# Engineering a nanobody against a Pyrodictiaceae nucleotidyl transferase domain protein

The target was a polymerase nucleotidyl transferase domain-containing protein from Pyrodictiaceae.

Target sequence: MSRSYSDVLLEVMLERASLLKSWRQLVKKAVDAIKEVCPEAHVYITGSIVKGEWIAASDIDLIIVLTREPDMREAARIIEHVWKKLGLLHTHPLEIHVTGPEGLERYKRKGVLVQLA

Starting nanobody, numbered sequentially along the chain: QVQLQESGGGTVQPGGSLKLSCSAAPELFSRALASGWFRQAPGQEREFVAGILWPGGDTYYADSVKGRFTISRDNAMNAVYLQMNSVKAEDTAVYYCAALFLYNIDGTYRPSMYWGQGTQVTVSS

Modelled complex:
């Protein structure tokens, strides 16, 4: 059965919209994965989803705040673990940031943060 | 400016083999935390093919290539390879090398991905 261009386009739009509609489930899985490797980390979300800007291919910015300033290897280990658990090895919409207490203060000054854990 | 250099593309018969290579300046790959291959056939979206993570060396493959393709890394040569075996017509595509970096901006690590310009692989009799 052949598919029209409109059918293909609609499927792509519905797939992206479906991911954004279930973002809370995605974020909960991410928080669980973070706590597996870094139980004392605090987790926040920000970005277009928190600001109500859903219309384009928007990202969810997940801010992982460690108890001390991270180094590159620690940050990579955390990001790798989350991607493995969620199957998100380069897929949107989840943008992962790993920072420390100083970075958290900078995020607080720049906009809206919602603490998840 | 980041530059990834792909090589090894060309024409291969169904069932044949081909090896793709991706290299970069030494300072670049020593900072990359993951490398991989993506492909794009005409009229299709770019899709993941294979990836390799550092330092653990874990590898990941798309279901369509598992058992046929092997990704590897040569740290001394600062290169990543894709060994393509038992190729099929469906493997015809432009293959892109990609590298993932963690950038530190004011104490925050963020991933960023860089891409090569692509190399054509054509599977034809």
């Amino acid at each position: 059965m052949s598919r029209s261009y409109s059918d293909v386009l609609l499927e792509v739009m519905l797939e992206r919209a479906s991911l954004l509609k279930s973002w809370r489930q995605l974020v909960k899985k991410a928080v669980d994965a973070i706590k597996e490797v870094c139980p004392e980390a605090h987790v926040y979300i920000t970005g277009s989803i928190v600001k109500g800007e859903w219309i384009a291919a928007s990202d969810i910015d997940l801010i992982i705040v460690l108890t001390r300033e991270p180094d590159m290897r620690e940050a990579a280990r955390i990001i790798e673990h989350v991607w493995k658990k969620l199957g998100l090895l380069h897929t949107h919409p989840l943008e992962i940031h790993v920072t420390g207490p100083e970075g958290l203060e900078r995020y607080k000054r720049k906009g809206v943060l919602v603490q998840l854990a | 400016q980041v530059q990834l250099q792909e090589s090894g593309g060309g024409t291969v018969q169904p069932g044949g083999s081909l090896k793709l290579s991706c290299s970069a300046a030494p300072e670049l790959f020593s900072r990359a935390l993951a490398s991989g291959w993506f492909r794009q056939a005409p009229g299709q979206e770019r899709e993941f093919v294979a990836g390799i993570l550092w330092p653990g060396g874990d590898t990941y493959y798309a279901d369509s290539v598992k058992g046929r393709f092997t990704i590897s890394r040569d740290n001394a040569m600062n290169a990543v390879y894709l060994q393509m075996n038992s190729v099929k017509a469906e493997d015809t595509a432009v293959y892109y090398c990609a590298a993932l970096f963690l950038y530190n901006i004011d104490g925050t690590y963020r991933p960023s991905m860089y891409w090569g310009q692509g190399t054509q692989v054509t599977v034809s009799s």

Every structure and outcome described here was predicted by computer, and none was measured in a laboratory.

## CDR1 and CDR2 near target W83 and L89

The first mutant carried A34R in CDR1, replacing an alanine that had no consistent contact with the target. Computed binding went up, and this mutant became the reference, the design on which further mutations were made and judged. R34 formed a salt bridge with target E80 and packed against target W83 and L89. Its long side chain probably spanned a gap that alanine had left open.

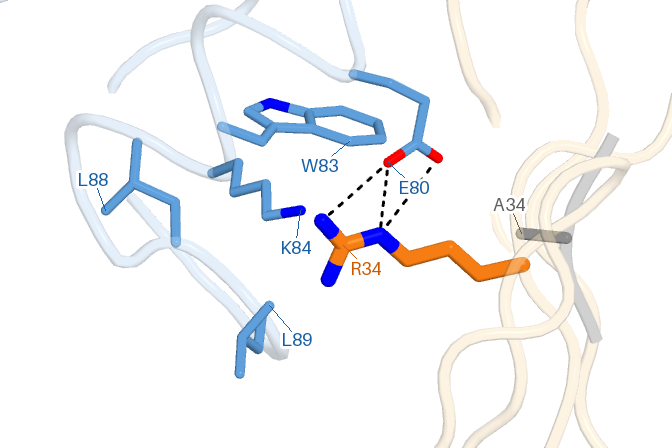
A34R beside target E80, W83 and L89, with the old side chain in gray, the new one in orange and target residues in blue. The close-ups each come from a single predicted structure, whose polar contacts are dashed; only those that persist from model to model count as bonds in the text.

In CDR2, Y60V replaced a tyrosine that rested on target L89. Computed binding was about the same, and the reference was kept. Valine only grazed L89, which suggested that the tyrosine's packing there contributed little.

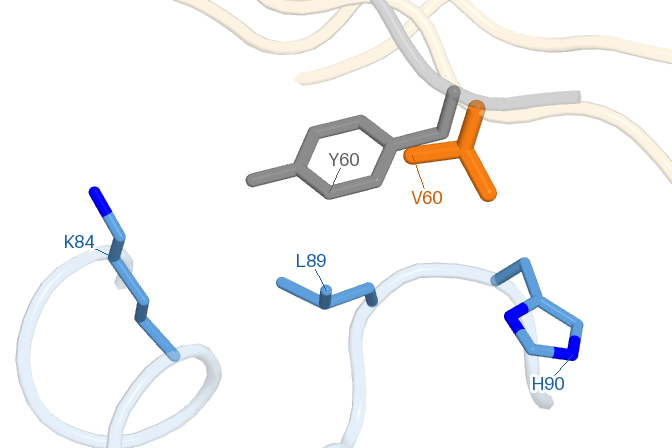
Y60V near target K84, L89 and H90.

R34S exchanged the arginine that contacted target E80, W83 and L89 for a small polar residue. This was a poorer predicted binder. Serine scarcely reached W83, and binder L33, F48 and Y60 lost their packing on target W83, H90 and L89, respectively. Shortening one side chain appeared to loosen the surrounding patch.

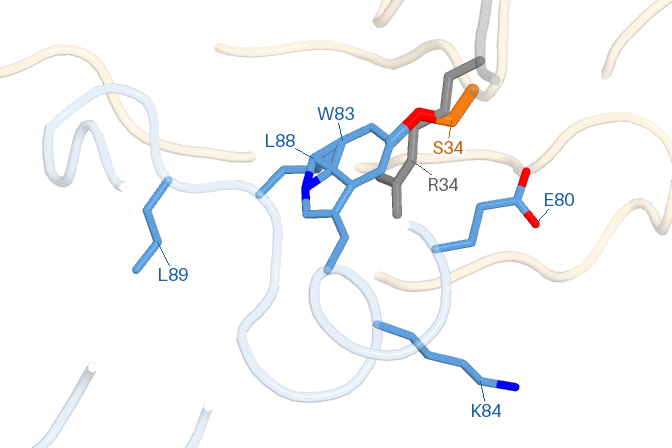
R34S with target E80, W83 and L89.

## CDR3 and its neighboring loops

The next mutant combined D106E, Y109N and M113Y in CDR3. Binder D106 lay against target R106 and made a backbone hydrogen bond to it, while binder M113 brushed target H90. Binder Y109 packed against target P70, D71, M72 and A75 and hydrogen-bonded to the backbones of M72 and V98. Computed binding fell sharply. The nanobody could not be placed reliably, so its new contacts were unknown. Loss of the well-packed tyrosine was a plausible cause, although this mutant alone could not separate the three mutations.

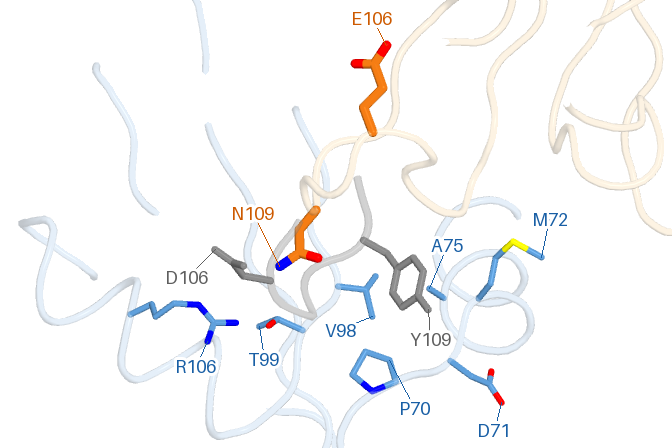
Y109N and D106E overlaid on the reference pose, near target P70, M72, V98 and R106.

R31E, R34L and G107Y were then made together. Binder R31 touched target M72, R34 engaged target E80, W83 and L89, and G107 in CDR3 skimmed target E69, P70, V98, T99, G100 and R106. The result was a much poorer predicted binder, with no dependable bound structure. Reversing a charge, removing the arginine at 34 or crowding a ring into the glycine's place could each have contributed.

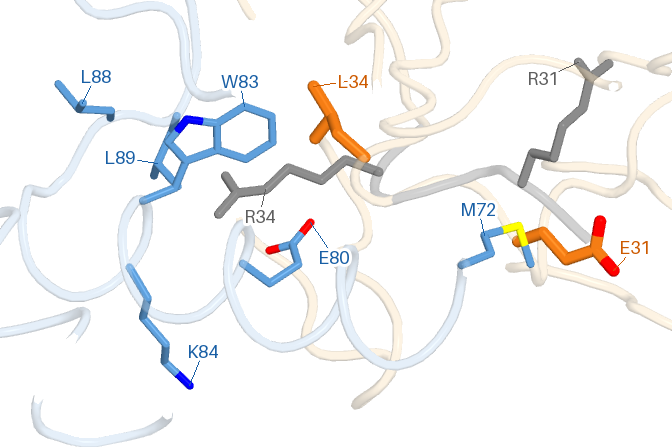
R34L and R31E overlaid on the reference pose, near target M72, E80, W83 and L89.

R110N changed a CDR3 arginine that packed against target H97 and sat close to the like charge of target K110. Computed binding went down. Asparagine hydrogen-bonded to H97, but binder T108 lost its packing on that histidine, as did R34 on target L89. The new bond and any relief of repulsion apparently did not repay the lost packing.

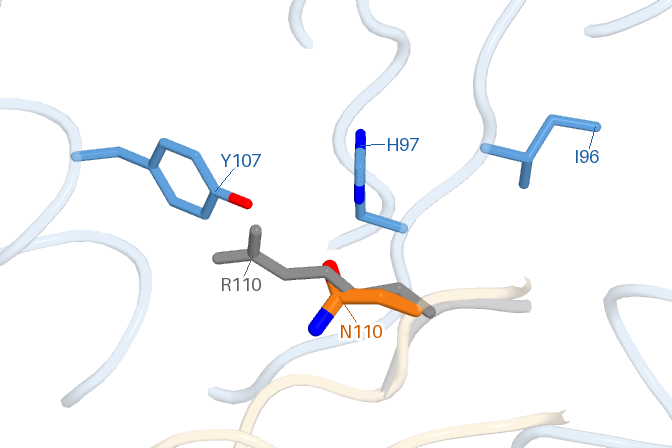
R110N beside target I96, H97 and Y107.

Back in CDR1, R34N put a short amide in place of the arginine that reached target E80, W83 and L89. The mutant was a poorer predicted binder. N34 made only glancing contact with W83, although framework residues F38 and F48 gained packing on target H90 and L89, respectively. Like serine, asparagine was probably too short to stand in for arginine.

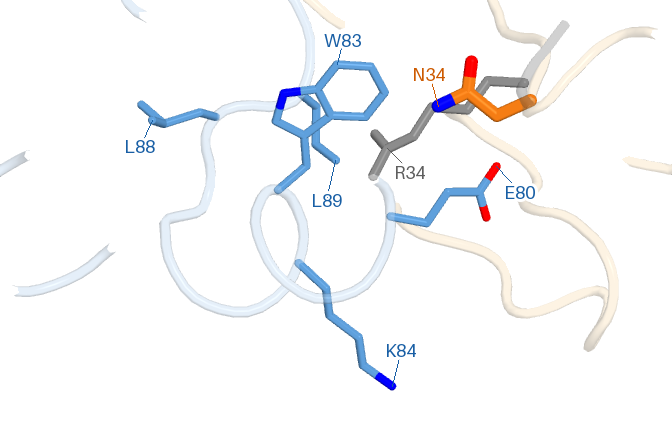
R34N with target E80, W83 and L89.

Another CDR3 mutant joined L102F, D106E and G107D. In the reference, L102 sat against target A75 and A76, D106 contacted target R106, and G107 lightly touched the surface around target E69 and T99. Computed binding dropped steeply, and the position of the nanobody became uncertain. Every mutation added bulk, and G107D may also have set one acid against another at E69, but no single cause was isolated.

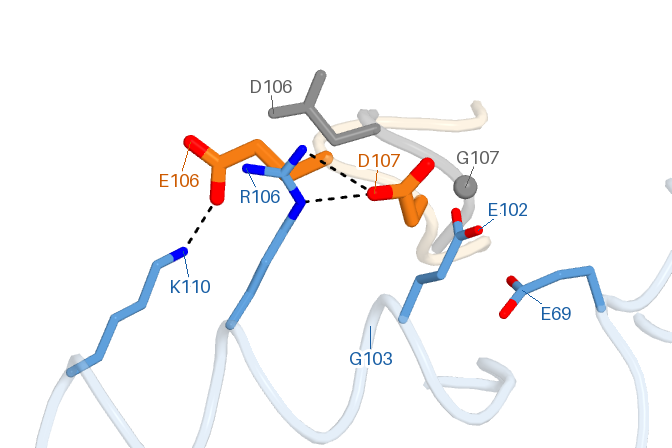
G107D and D106E near target E69, E102, R106 and K110.

R31A, R34H and D106N together altered binder residues that contacted, in turn, target M72, the E80, W83 and L89 patch, and R106. They gave a poorer predicted binder. A31 had no lasting contact, and N106 kept the backbone hydrogen bond without the packing. H34 touched all three of the arginine's partners but formed no salt bridge, and binder L33 came away from target W83. Several small losses may have added up.

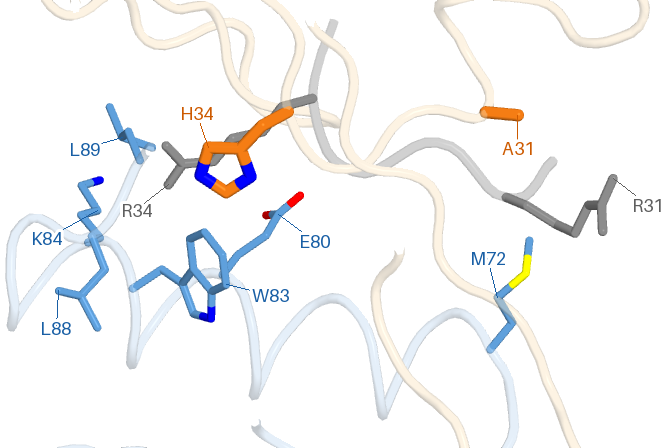
R34H and R31A near target M72, E80, W83 and L89.

P55S, D106G and T108V came next. P55 in CDR2 had no stable target contact, D106 met target R106, and T108 packed against target H97, T99 and Y107 while hydrogen-bonding to T99. Computed binding was essentially unchanged, so the reference stayed. G106 retained the backbone hydrogen bond, and V108 retained the packing without the threonine's hydrogen bond. Binder G107 gained a backbone hydrogen bond to target T99 and M113 settled against target H90, while R34 and Y60 lost their packing on target L89. Unless gains masked losses, neither the side chain at 106 nor the hydroxyl at 108 mattered much.

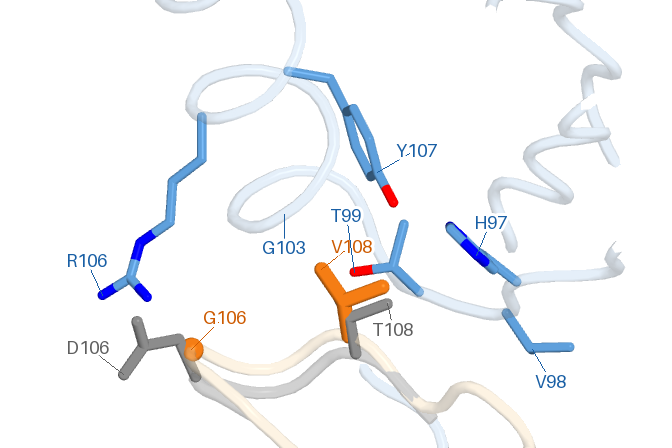
T108V and D106G beside target H97, T99, R106 and Y107.

S30A removed the hydroxyl from a CDR1 serine that made no regular contact with the target. The mutant was a comparable predicted binder and was not carried forward. Alanine found no steady partner either, as expected of a position outside the interface.

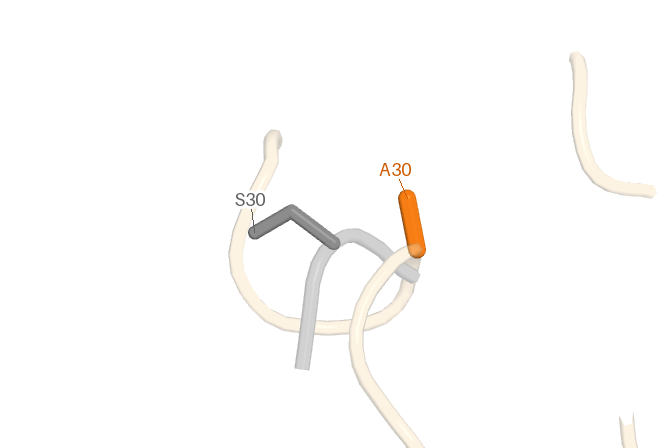
S30A, with the reference binder overlaid on the mutant's pose and no target residue near enough to draw.

## CDR3 along the target strand and helix

G107S added a small side chain where the binder's glycine skirted target E69, P70, V98, T99, G100 and R106. Computed binding declined. S107 nevertheless made a backbone hydrogen bond to target T99 and a hydrogen bond to target E102, so the contacts did not explain the result. Glycine may have allowed a loop shape that other residues strain to adopt, which would also fit the mutants containing G107Y and G107D.

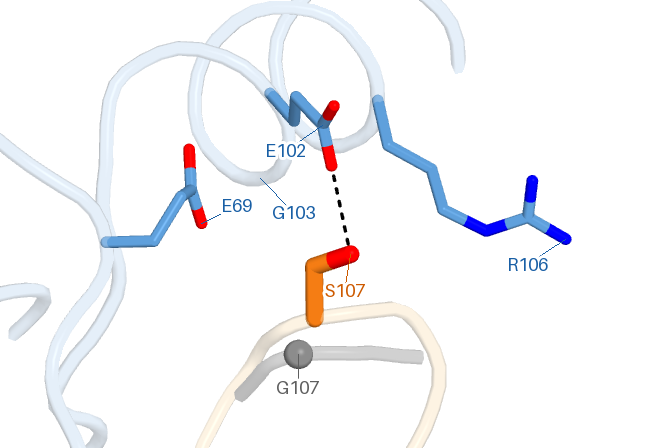
G107S near target E69, E102, G103 and R106.

P111F replaced a binder proline that lay against target W83. This produced a poorer predicted binder. Phenylalanine reached target I79 and I96 as well as W83, but binder R34 lost its salt bridge to target E80, and L102 its packing on target A75. The larger ring, or the loss of proline's rigidity, may have shifted how the loops sat.

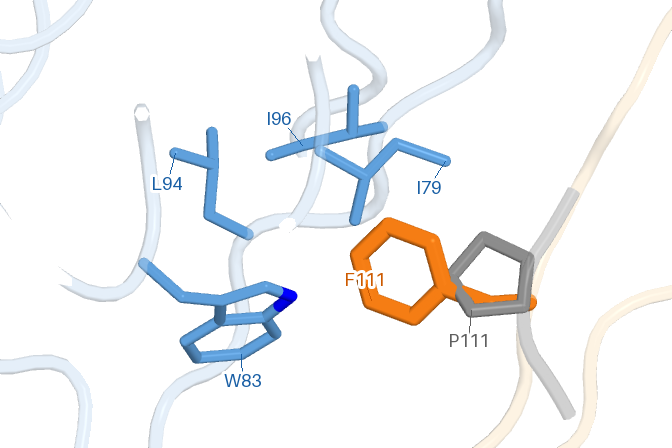
P111F among target I79, W83, L94 and I96.

Y109N was then made alone, removing the ring that lay against target P70, D71, M72 and A75 from a residue hydrogen-bonded to the M72 and V98 backbones. Computed binding went down by a wide margin, and no trustworthy pose remained. This mutation was therefore sufficient for the kind of loss seen when it accompanied D106E and M113Y. A large aromatic side chain here probably anchored CDR3.

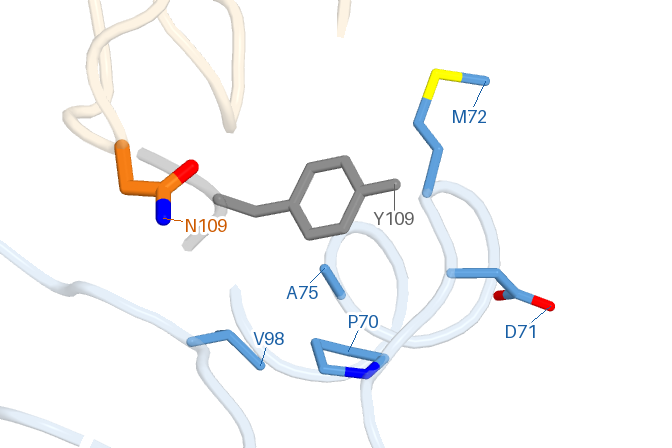
Y109N overlaid on the reference pose, with target P70, D71, M72, A75 and V98.

L100D placed an acid near the start of CDR3, where leucine had packed against target W83. The mutant was a far better predicted binder and became the reference, now carrying A34R and L100D. D100 still lay against W83. Binder L33 gained packing on target I79, and R34 and F38 on target H90. Meanwhile, binder F48 lost its packing on H90, L102 lost target A75, and R34 gave up its salt bridge to target E80, which was evidently dispensable in this setting. These exchanges did not clearly explain so large a gain, though aspartate may have helped neighboring binder side chains adopt a better arrangement.

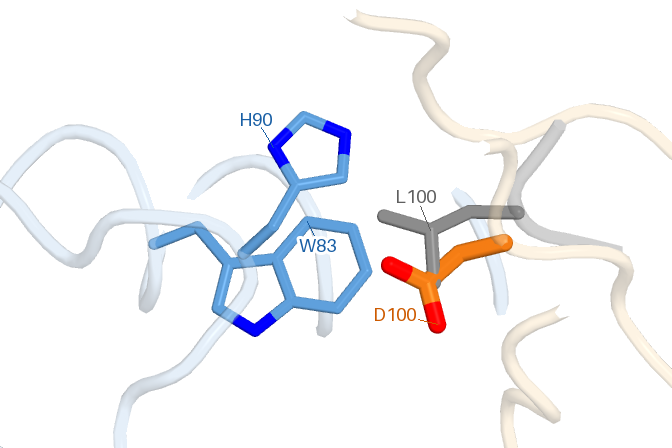
L100D beside target W83 and H90.

On this reference, P55S, T108V and Y109W were combined. Binder P55 just touched target E80, and T108 packed against target H97, T99 and Y107 with a hydrogen bond to T99. Y109 occupied its site at target P70, D71, M72 and A75, bonded to the M72 and V98 backbones. Computed binding rose, and all three mutations entered the reference.

W109 kept the tyrosine's packing and its backbone pairing with V98, added packing on V98, and hydrogen-bonded to the backbone of P70 instead of M72. S55 made a backbone hydrogen bond to E80, and V108 preserved the threonine's packing. Binder L33, D58 and L102 gained packing on target E80, K84 and A75, respectively. Because P55S and T108V had appeared earlier in a neutral mutant, the broader tryptophan ring was the likeliest contributor, but that mutant differed in other ways and did not settle the question.

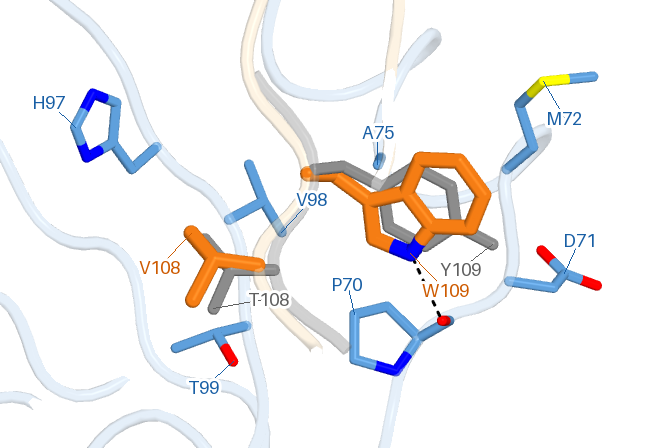
Y109W and T108V with target P70, M72, A75, H97, V98 and T99.

R110K substituted lysine for the binder arginine lying against target H97. Computed binding held about level, and the reference was retained. Lysine also packed against H97, although binder L33 lost its packing on target E80. Taken with R110N, this suggested that a long, positively charged side chain suited the position.

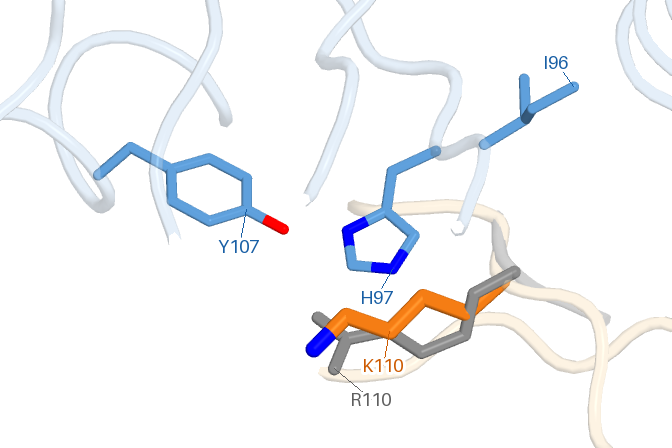
R110K beside target I96, H97 and Y107.

## The interface as a whole

The best design carried A34R, P55S, L100D, T108V and Y109W. It was a far better predicted binder than the starting nanobody, and its interface was modelled with confidence.

Its sequence was: QVQLQESGGGTVQPGGSLKLSCSAAPELFSRALRSGWFRQAPGQEREFVAGILWSGGDTYYADSVKGRFTISRDNAMNAVYLQMNSVKAEDTAVYYCAADFLYNIDGVWRPSMYWGQGTQVTVSS

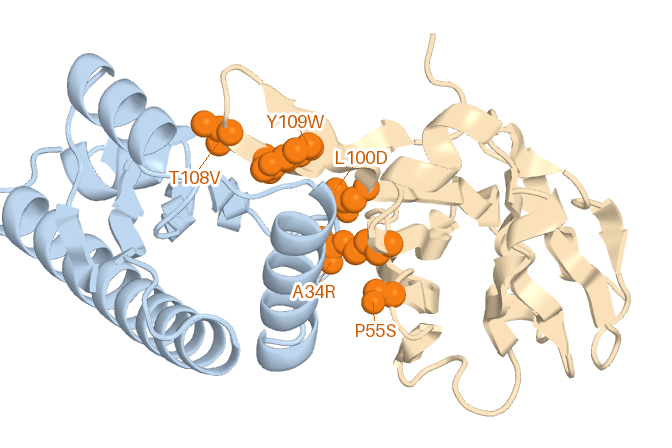
The whole final complex, with the target in pale blue, the binder in pale orange and side chains that differ from the start as orange spheres.

The predictions favored a binder that held two neighboring parts of this target. At the first, around target P70 to A75 and the strand from H97 to T99, they called for a large aromatic residue at binder position 109, tyrosine or, in the best design, tryptophan. Around it they preferred glycine at 107, threonine or valine at 108, and arginine or lysine at 110.

At the second, the helix bearing target W83 and the loop around L89 and H90, they favored a long arginine at binder position 34, aspartate over leucine at 100, and proline over phenylalanine at 111. Binder positions 30 and 60 tolerated the smaller residues tried, as did 106 in the combination that included glycine.

The predictions argued against stripping the ring from 109, shortening 34, placing asparagine at 110, giving 107 a side chain and enlarging 111. An added hydrogen bond or a wider contact at the mutated residue did not by itself raise computed binding, so each mutation had to be judged by its effect on the whole interface.